Engineer: The target is a bacterial VOC domain-containing protein: MPHPFHFAFHVLDLDESREFYSGALGATEGRSTETWVDFDFFGHQLSLHLGTPFTNEPTGKVGDHMVPMPHFGIVLPLEDWTALAGRLEERQTDFIIAPSVRFKGEPGEQWTMFFRDPSGNPIEVKGYADMDGVFAT

The starting nanobody, numbered sequentially, is: EVQLVESGGGVVQPGGSLRLSCAASGFTISDYHMSWVRQAPGKGPEWVSSILMSLDEGLYADSVKGRFTISRDNSKNTLYLQMNSLRPEDTALYYCAKEAGSRRPFDYSSQGTLVTVSS

Computed backbone of the complex, before any changes:
């Protein structure tokens, strides 16, 4: 059994973030106080604290895109990625990178999307039809 | 009221082809991601394919990739699934779904269309 990853970061509003992380991203709320809330994010722990979000700059080159650094996210089976992409599109999310495919037709074919949470934290979610391809060389 | 009506199923030999249709009413299919799901006898539902709102490019389960093609005709408000090189393991009840951002496990407006692949 893999050990859960833990990531803590700042958000501007806990209730707005609950609506996004639970409602849009499908995370399950855990413990909370007035100043923080934990989420089970696909088996990993996100810990959201009220405060000023970390600085990020569009300095990561990915193909023809300059993406925010740092960013976080998850790799999902393609079915789950597709359901999430659909929910985000219906919410008219302002994507940094709209849902798209990279390396189409190759062993490392991946679907990706890049967006911000309501506090501006940058998130990338990748999807693979064959999860064995996540670490393909 | 939302309704989805599937058609185009039937009995076909291995290696054959079928084209499924899903006629939608009560909503505009281009405003939602649309999916095909199948359920084989004695098994739970299995995602087959989806098409996103803003993209015509289809997404496929690994088991059908390269053999099945999802498409839509917005002027007819209809979703399609072209199934080629059919195998016995593709035998299932196929139904379409309007599911993006909604968790509605009990959509009784859809009965599906049966595909049987056998010699």
């Amino acid at each position: 059994m893999p050990h859960p990853f833990h990531f803590a970061f700042h958000v501007l509003d806990l209730d707005e973030s609950r609506e996004f992380y639970s409602g849009a991203l499908g995370a399950t709320e855990g413990r909370s106080t007035e100043t923080w809330v934990d989420f089970d994010f696909f088996g990993h722990q996100l810990s959201l604290h009220l405060g000023t979000p970390f600085t990020n700059e569009p300095t990561g080159k990915v193909g023809d895109h300059m993406v925010p650094m740092p960013h976080f996210g998850i790799v999902l089976p393609l079915e789950d990625w597709t359901a999430l992409a659909g929910r985000l599109e219906e919410r008219q999310t302002d994507f940094i990178i709209a849902p798209s495919v990279r390396f189409k037709g190759e062993p490392g074919e991946q679907w990706t999307m890049f967006f911000r949470d309501p506090s501006g934290n940058p998130i990338e979610v990748k999807g693979y039809a064959d999860m064995d391809g996540v670490f393909a060389t | 009221e939302v309704q989805l009506v599937e058609s185009g199923g039937g009995v076909v030999q291995p290696g054959g082809s079928l084209r499924l249709s899903c006629a939608a009413s009560g909503f505009t299919i281009s405003d939602y991601h649309m999916s095909w799901v199948r359920q084989a006898p004695g098994k739970g539902p299995e995602w087959v394919s989806s098409i996103l709102m803003s993209l015509d490019e289809g997404l496929y389960a690994d088991s059908v990739k390269g053999r099945f093609t999802i498409s839509r005709d917005n002027s007819k408000n209809t979703l399609y699934l072209q199934m080629n090189s059919l195998r016995p393991e593709d035998t299932a009840l196929y139904y379409c779904a309007k599911e993006a951002g909604s968790r509605r496990p009990f959509d009784y407006s859809s009965q599906g269309t049966l595909v049987t692949v056998s010699s």

Analyst: All structures and binding outcomes here are predicted rather than measured.

Engineer: Binder L59 rests against target L78, W81, T82 and W111. What does L59K do?

Analyst: Predicted affinity is lower, and no reliable pose emerges. This largely hydrophobic patch probably suits leucine better than a charged lysine.

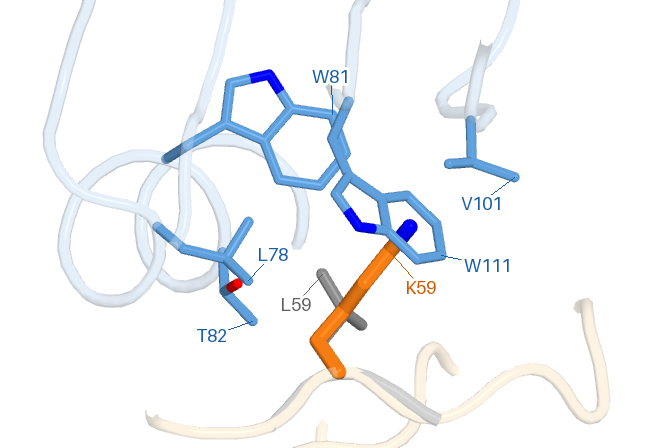
L59K on the earlier pose by target L78, W81, T82 and W111, with the old side chain gray, the new orange and target residues blue. Here and below, any dashes link polar atoms that lie close in one sampled model; the text follows the consensus of the predictions, so the two can differ.

Engineer: Binder S54 hydrogen-bonds to target E89. How about S54L?

Analyst: The modelled interface improves, making this the current lead. Leucine makes a backbone hydrogen bond with target E89 and packs against E89, F95, A98 and P99, apparently covering nonpolar surface beyond serine's reach.

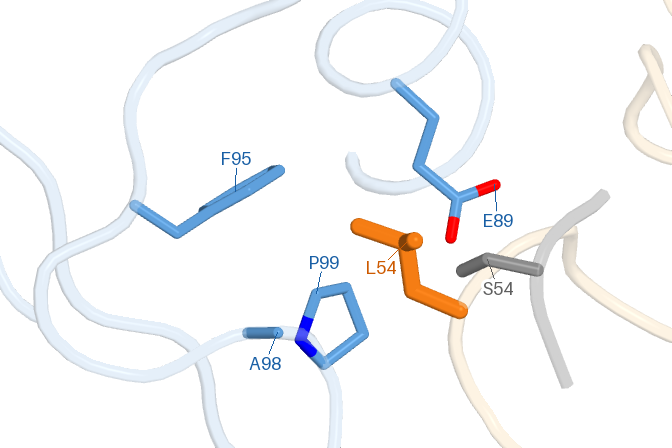
S54L with target E89, F95, A98 and P99.

Engineer: Next door, binder L55 lies against target P99 and S100. And L55W?

Analyst: A large predicted loss. The mutant cannot be placed with confidence; the bulky indole may fit poorly there.

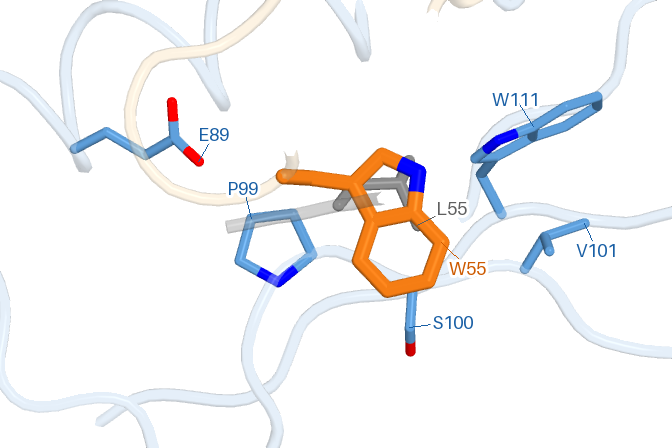
L55W near target P99, S100, V101 and W111.

Engineer: What about H33A+G101I? Binder H33 contacts target T82 and G86, while G101 grazes target R87 and E90.

Analyst: The calculation strongly favors the pair, and both join the current lead. A33 only brushes target G86, E89 and E90, and I101 has no stable contact, but binder D62 now meets target A129 and binder A100 meets target T82. Removing histidine's bulk may let the surfaces settle together, though neither mutation can be credited alone.

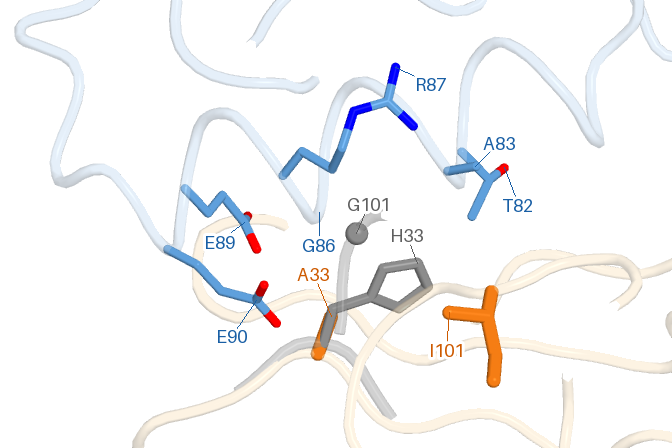
H33A+G101I with target T82, G86, R87, E89 and E90.

Engineer: Binder S50 skims target T82, and binder S102 sits against target E79. How does S50Y+S102T fare?

Analyst: Predicted affinity is far lower, with no trustworthy pose. Tyrosine might crowd the target helix, but the two effects cannot be separated.

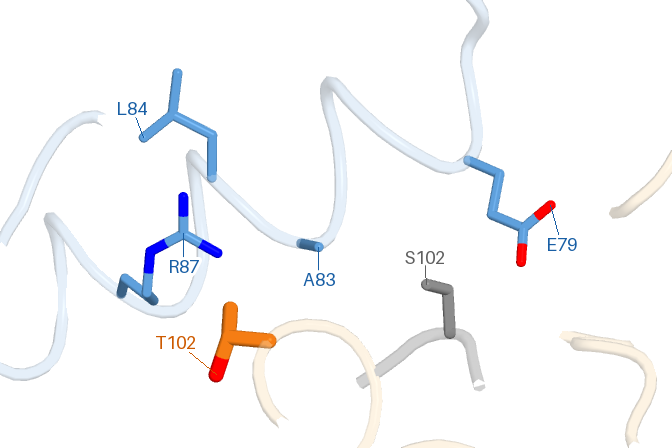
S102T on the earlier pose, near target E79, A83 and R87.

Engineer: Binder E99 is close to another negative charge, target E90. Does E99N matter?

Analyst: The prediction is essentially unchanged, so E99 stays. Asparagine lightly touches target E90, and binder L52 picks up target P99. The repulsion probably costs little.

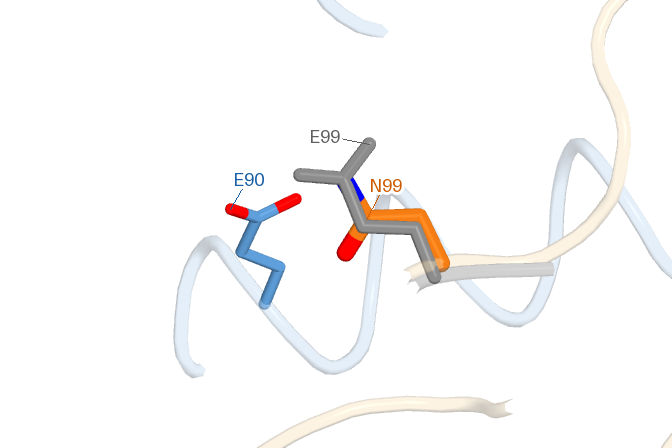
E99N with target E90.

Engineer: And L54R? Binder L54 has its backbone bond to target E89 and packs against E89, F95, A98 and P99.

Analyst: That is disfavored by the calculation. The backbone bond survives, but the position's packing goes. Binder L59 gains target T82, while binder D62 loses target A129. Together with serine's result, this suggests a need for a hydrophobic side chain.

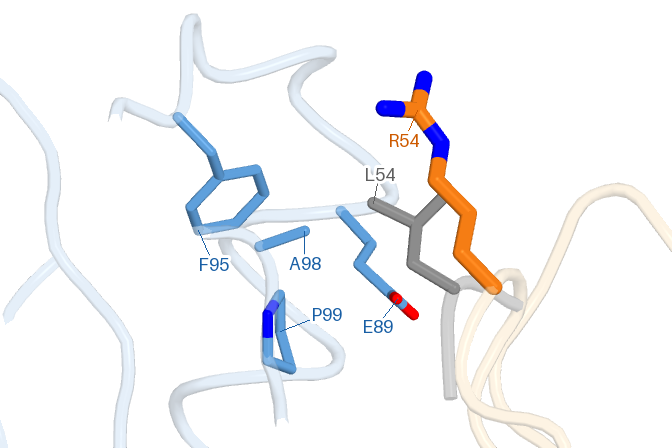
L54R with target E89, F95, A98 and P99.

Engineer: Binder L52 contacts target W81, A85 and E89, and binder E57 forms a salt bridge with target K104. What follows from L52Y+E57Q?

Analyst: The predicted loss is large, and the pose becomes uncertain. Tyrosine may be too big, and neutral glutamine cannot form a salt bridge; either could be responsible.

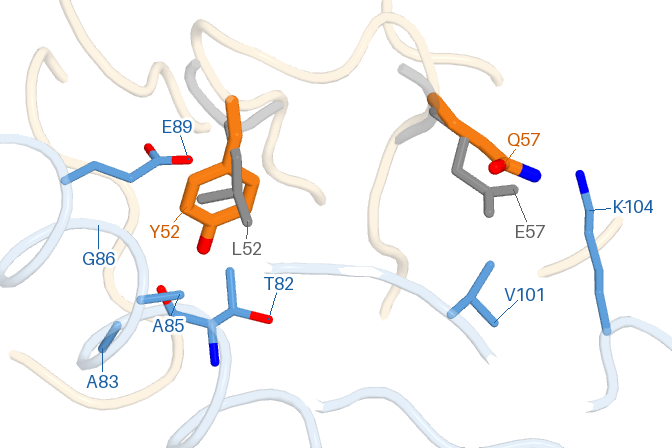
L52Y+E57Q on the earlier pose, near target A85, E89 and K104.

Engineer: Binder D107 has no consistent target contact. What happens with D107L?

Analyst: Predicted affinity holds about level, and the mutation is not kept. Leucine finds no partner either, probably being too distant, although binder A100 loses target T82.

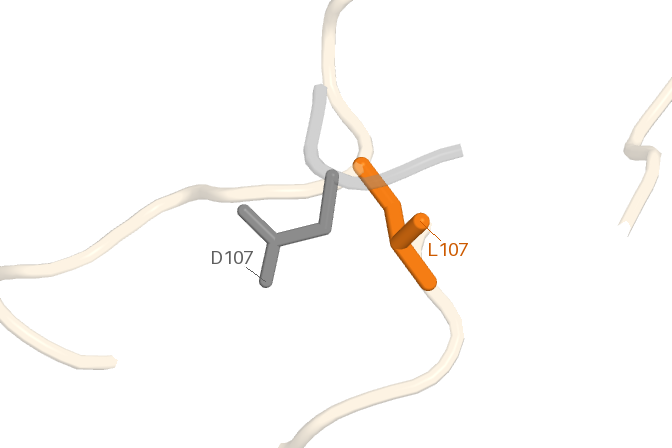
D107L, with no target residue close enough to draw.

Engineer: Binder R103 forms a salt bridge with target E79. How about R103H?

Analyst: The calculation shows no real preference, so arginine stays. Histidine makes no lasting contact, suggesting the bridge adds little, as is common for charge pairs exposed to water.

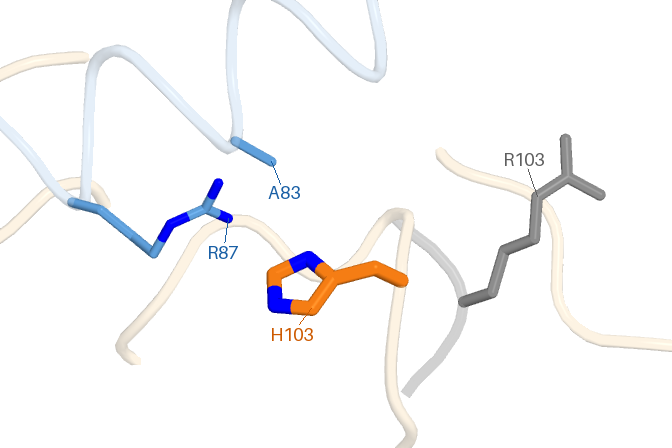
R103H near target A83 and R87, with the old binder laid onto the new pose.

Engineer: Binder M53 touches target E89 and makes a backbone hydrogen bond with it. And M53Y?

Analyst: Predicted affinity is much lower. Tyrosine retains both interactions, so the contacts do not explain the drop.

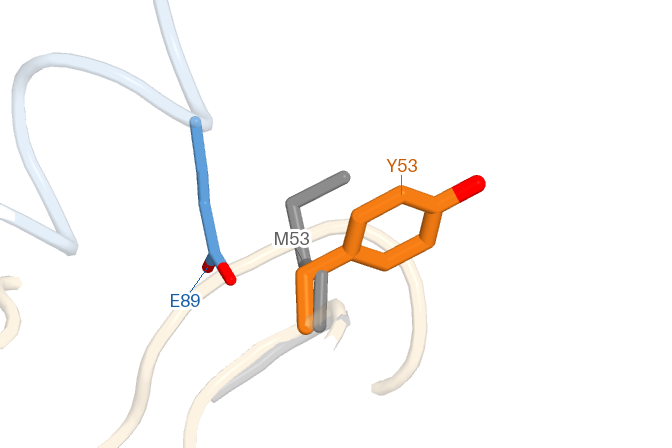
M53Y with target E89.

Engineer: What does L52Q do, given that leucine's packing against target W81, A85 and E89?

Analyst: The modelled interface deteriorates. In a different pose, glutamine touches target E89 and hydrogen-bonds to its backbone, but leaves W81 and A85. A polar bond seems a poor trade for that nonpolar packing.

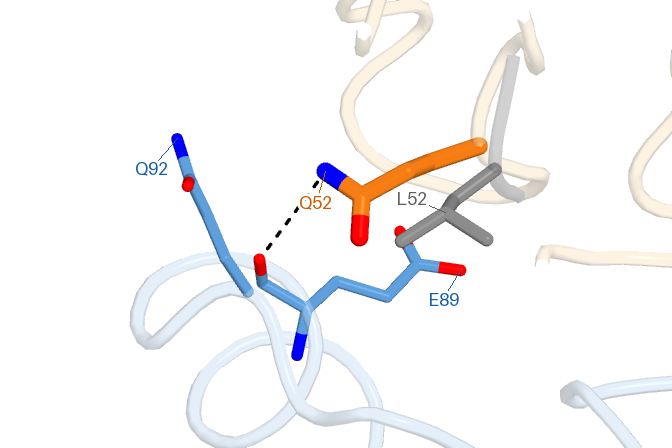
L52Q near target E89 and Q92, with the old binder laid onto the new pose.

Engineer: Binder Y32 leans on target E90, and binder M53 on target E89. What of Y32H+M53Y?

Analyst: A predicted loss. H32 hydrogen-bonds to target E90, and Y53 keeps methionine's contacts. Binder I101 gains target T82 and A83, while binder W47 and D62 lose target T82 and A129, respectively. Since M53Y alone fares worse, Y32H may partly compensate.

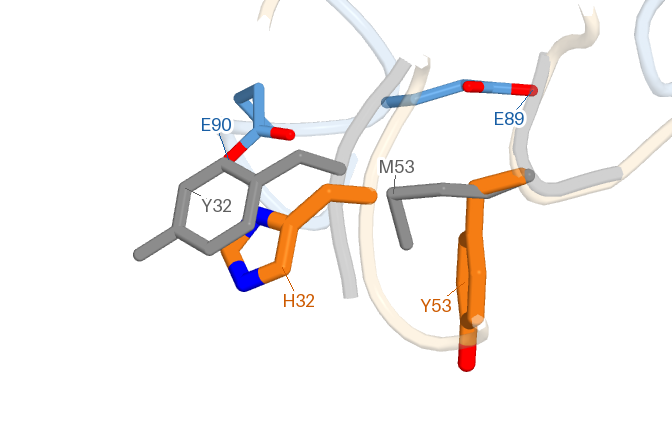
Y32H+M53Y with target E89 and E90.

Engineer: And Y32K+L55W, where the tyrosine meets target E90 and the leucine meets target P99 and S100?

Analyst: It is strongly disfavored by the calculation. Those contacts persist, and tryptophan adds target V101 and W111. Binder L59 gains target T82, but binder L54 loses target P99. Given its earlier result, L55W is the likelier cause, perhaps by displacing its neighbor.

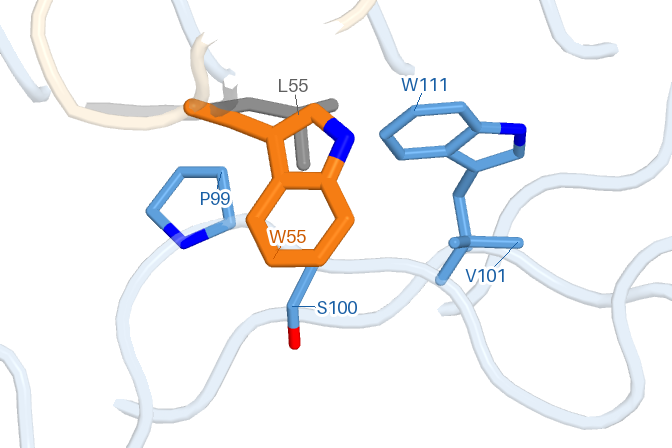
L55W with target P99, S100, V101 and W111.

Engineer: Binder S102 rests on target E79. What does S102H give?

Analyst: Predicted affinity is higher, and this becomes the current lead. Histidine has no stable contact itself, but binder I101 now packs against target E79, T82 and A83. Binder Y32, W47 and D62 lose target E90, T82 and A129, respectively. The benefit may be indirect, through repositioning of the binder loop.

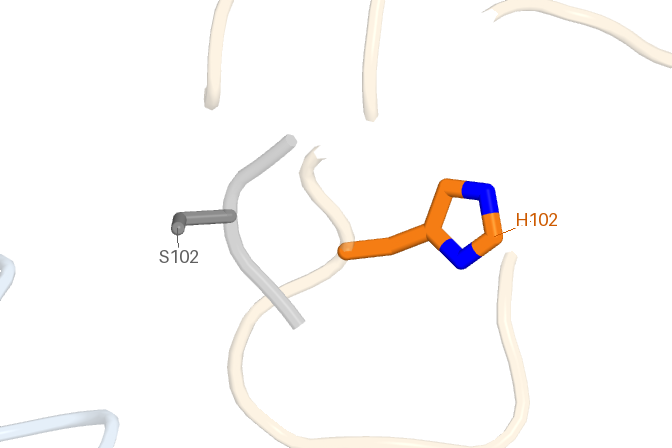
S102H, with the old binder laid onto the new pose and no target residue close enough to draw.

Engineer: How about L52H+I101R? The leucine contacts target W81, A85 and E89; the isoleucine, target E79, T82 and A83.

Analyst: The modelled interface deteriorates sharply, leaving no dependable pose. Both mutations put polar groups where aliphatic side chains meet the helix, a plausible cause, though their shares are unknown.

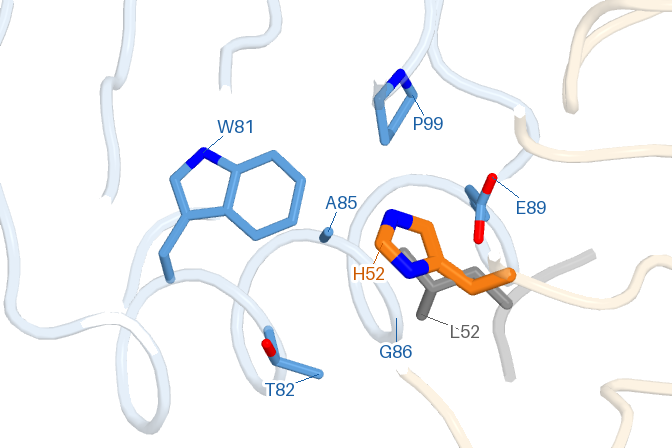
L52H near target W81, A85, E89 and P99.

Engineer: And I101Y, at that same contact with target E79, T82 and A83?

Analyst: The calculation disfavors it. Tyrosine hydrogen-bonds to target E79 and touches E79 and A83, but not T82. Binder Y32 and W47 regain target E90 and T82, while binder E99 nears the like-charged target E90. The ring probably fits the helix less well.

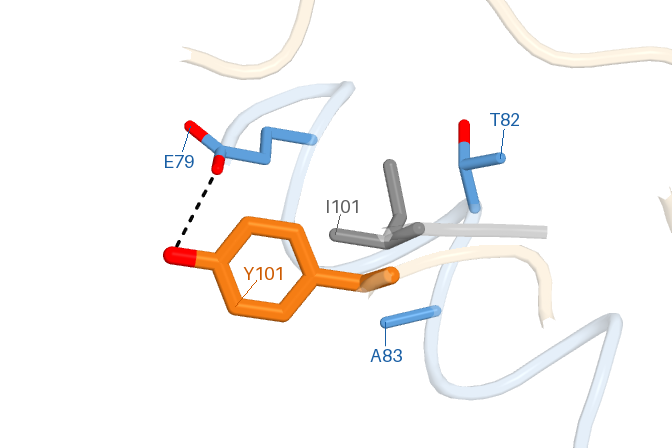
I101Y with target E79, T82 and A83.

Engineer: What if I101D replaces the isoleucine against those three target residues?

Analyst: Predicted affinity is lower. Aspartate holds no steady contact, and binder A100 loses target T82, although binder Y32 and W47 regain target E90 and T82. Lost packing and repulsion from target E79 are likely reasons.

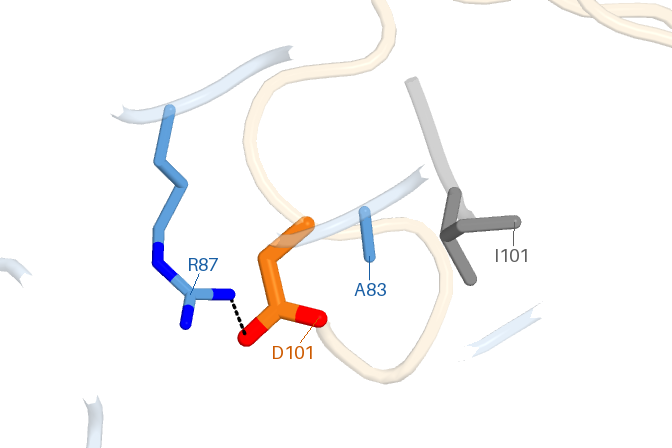
I101D near target A83 and R87, with the old binder laid onto the new pose.

Engineer: Which design ranks highest overall?

Analyst: The one carrying H33A+S54L+G101I+S102H, with a confidently modelled interface and a large predicted gain over the start: EVQLVESGGGVVQPGGSLRLSCAASGFTISDYAMSWVRQAPGKGPEWVSSILMLLDEGLYADSVKGRFTISRDNSKNTLYLQMNSLRPEDTALYYCAKEAIHRRPFDYSSQGTLVTVSS

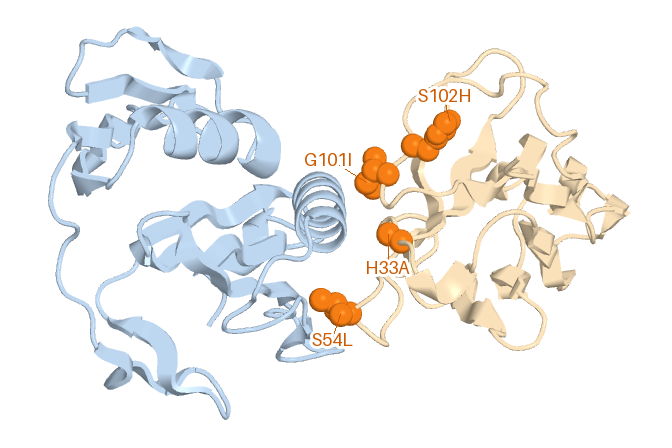
The final complex, target pale blue and binder pale orange, with side chains that differ from the start as orange spheres.

Engineer: What does this target want from a binder?

Analyst: The predictions favor medium-sized hydrophobic side chains: binder L52 and L59 around target W81, binder L54 and L55 around target P99, and binder I101 against target E79, T82 and A83. Binder M53 and L54 make backbone hydrogen bonds with target E89. On the binder, alanine at 33 is favored alongside I101, and histidine at 102 seems to help indirectly.

Binder W47 adds packing, and binder E57 and K65 form salt bridges with target K104 and E109, though none is varied alone. Binder R103's bridge appears dispensable.

The predictions disfavor charged residues at binder positions 54, 59 and 101, glutamine at 52, and large aromatics at 53, 55 and 101, even when a replacement adds contacts or a hydrogen bond.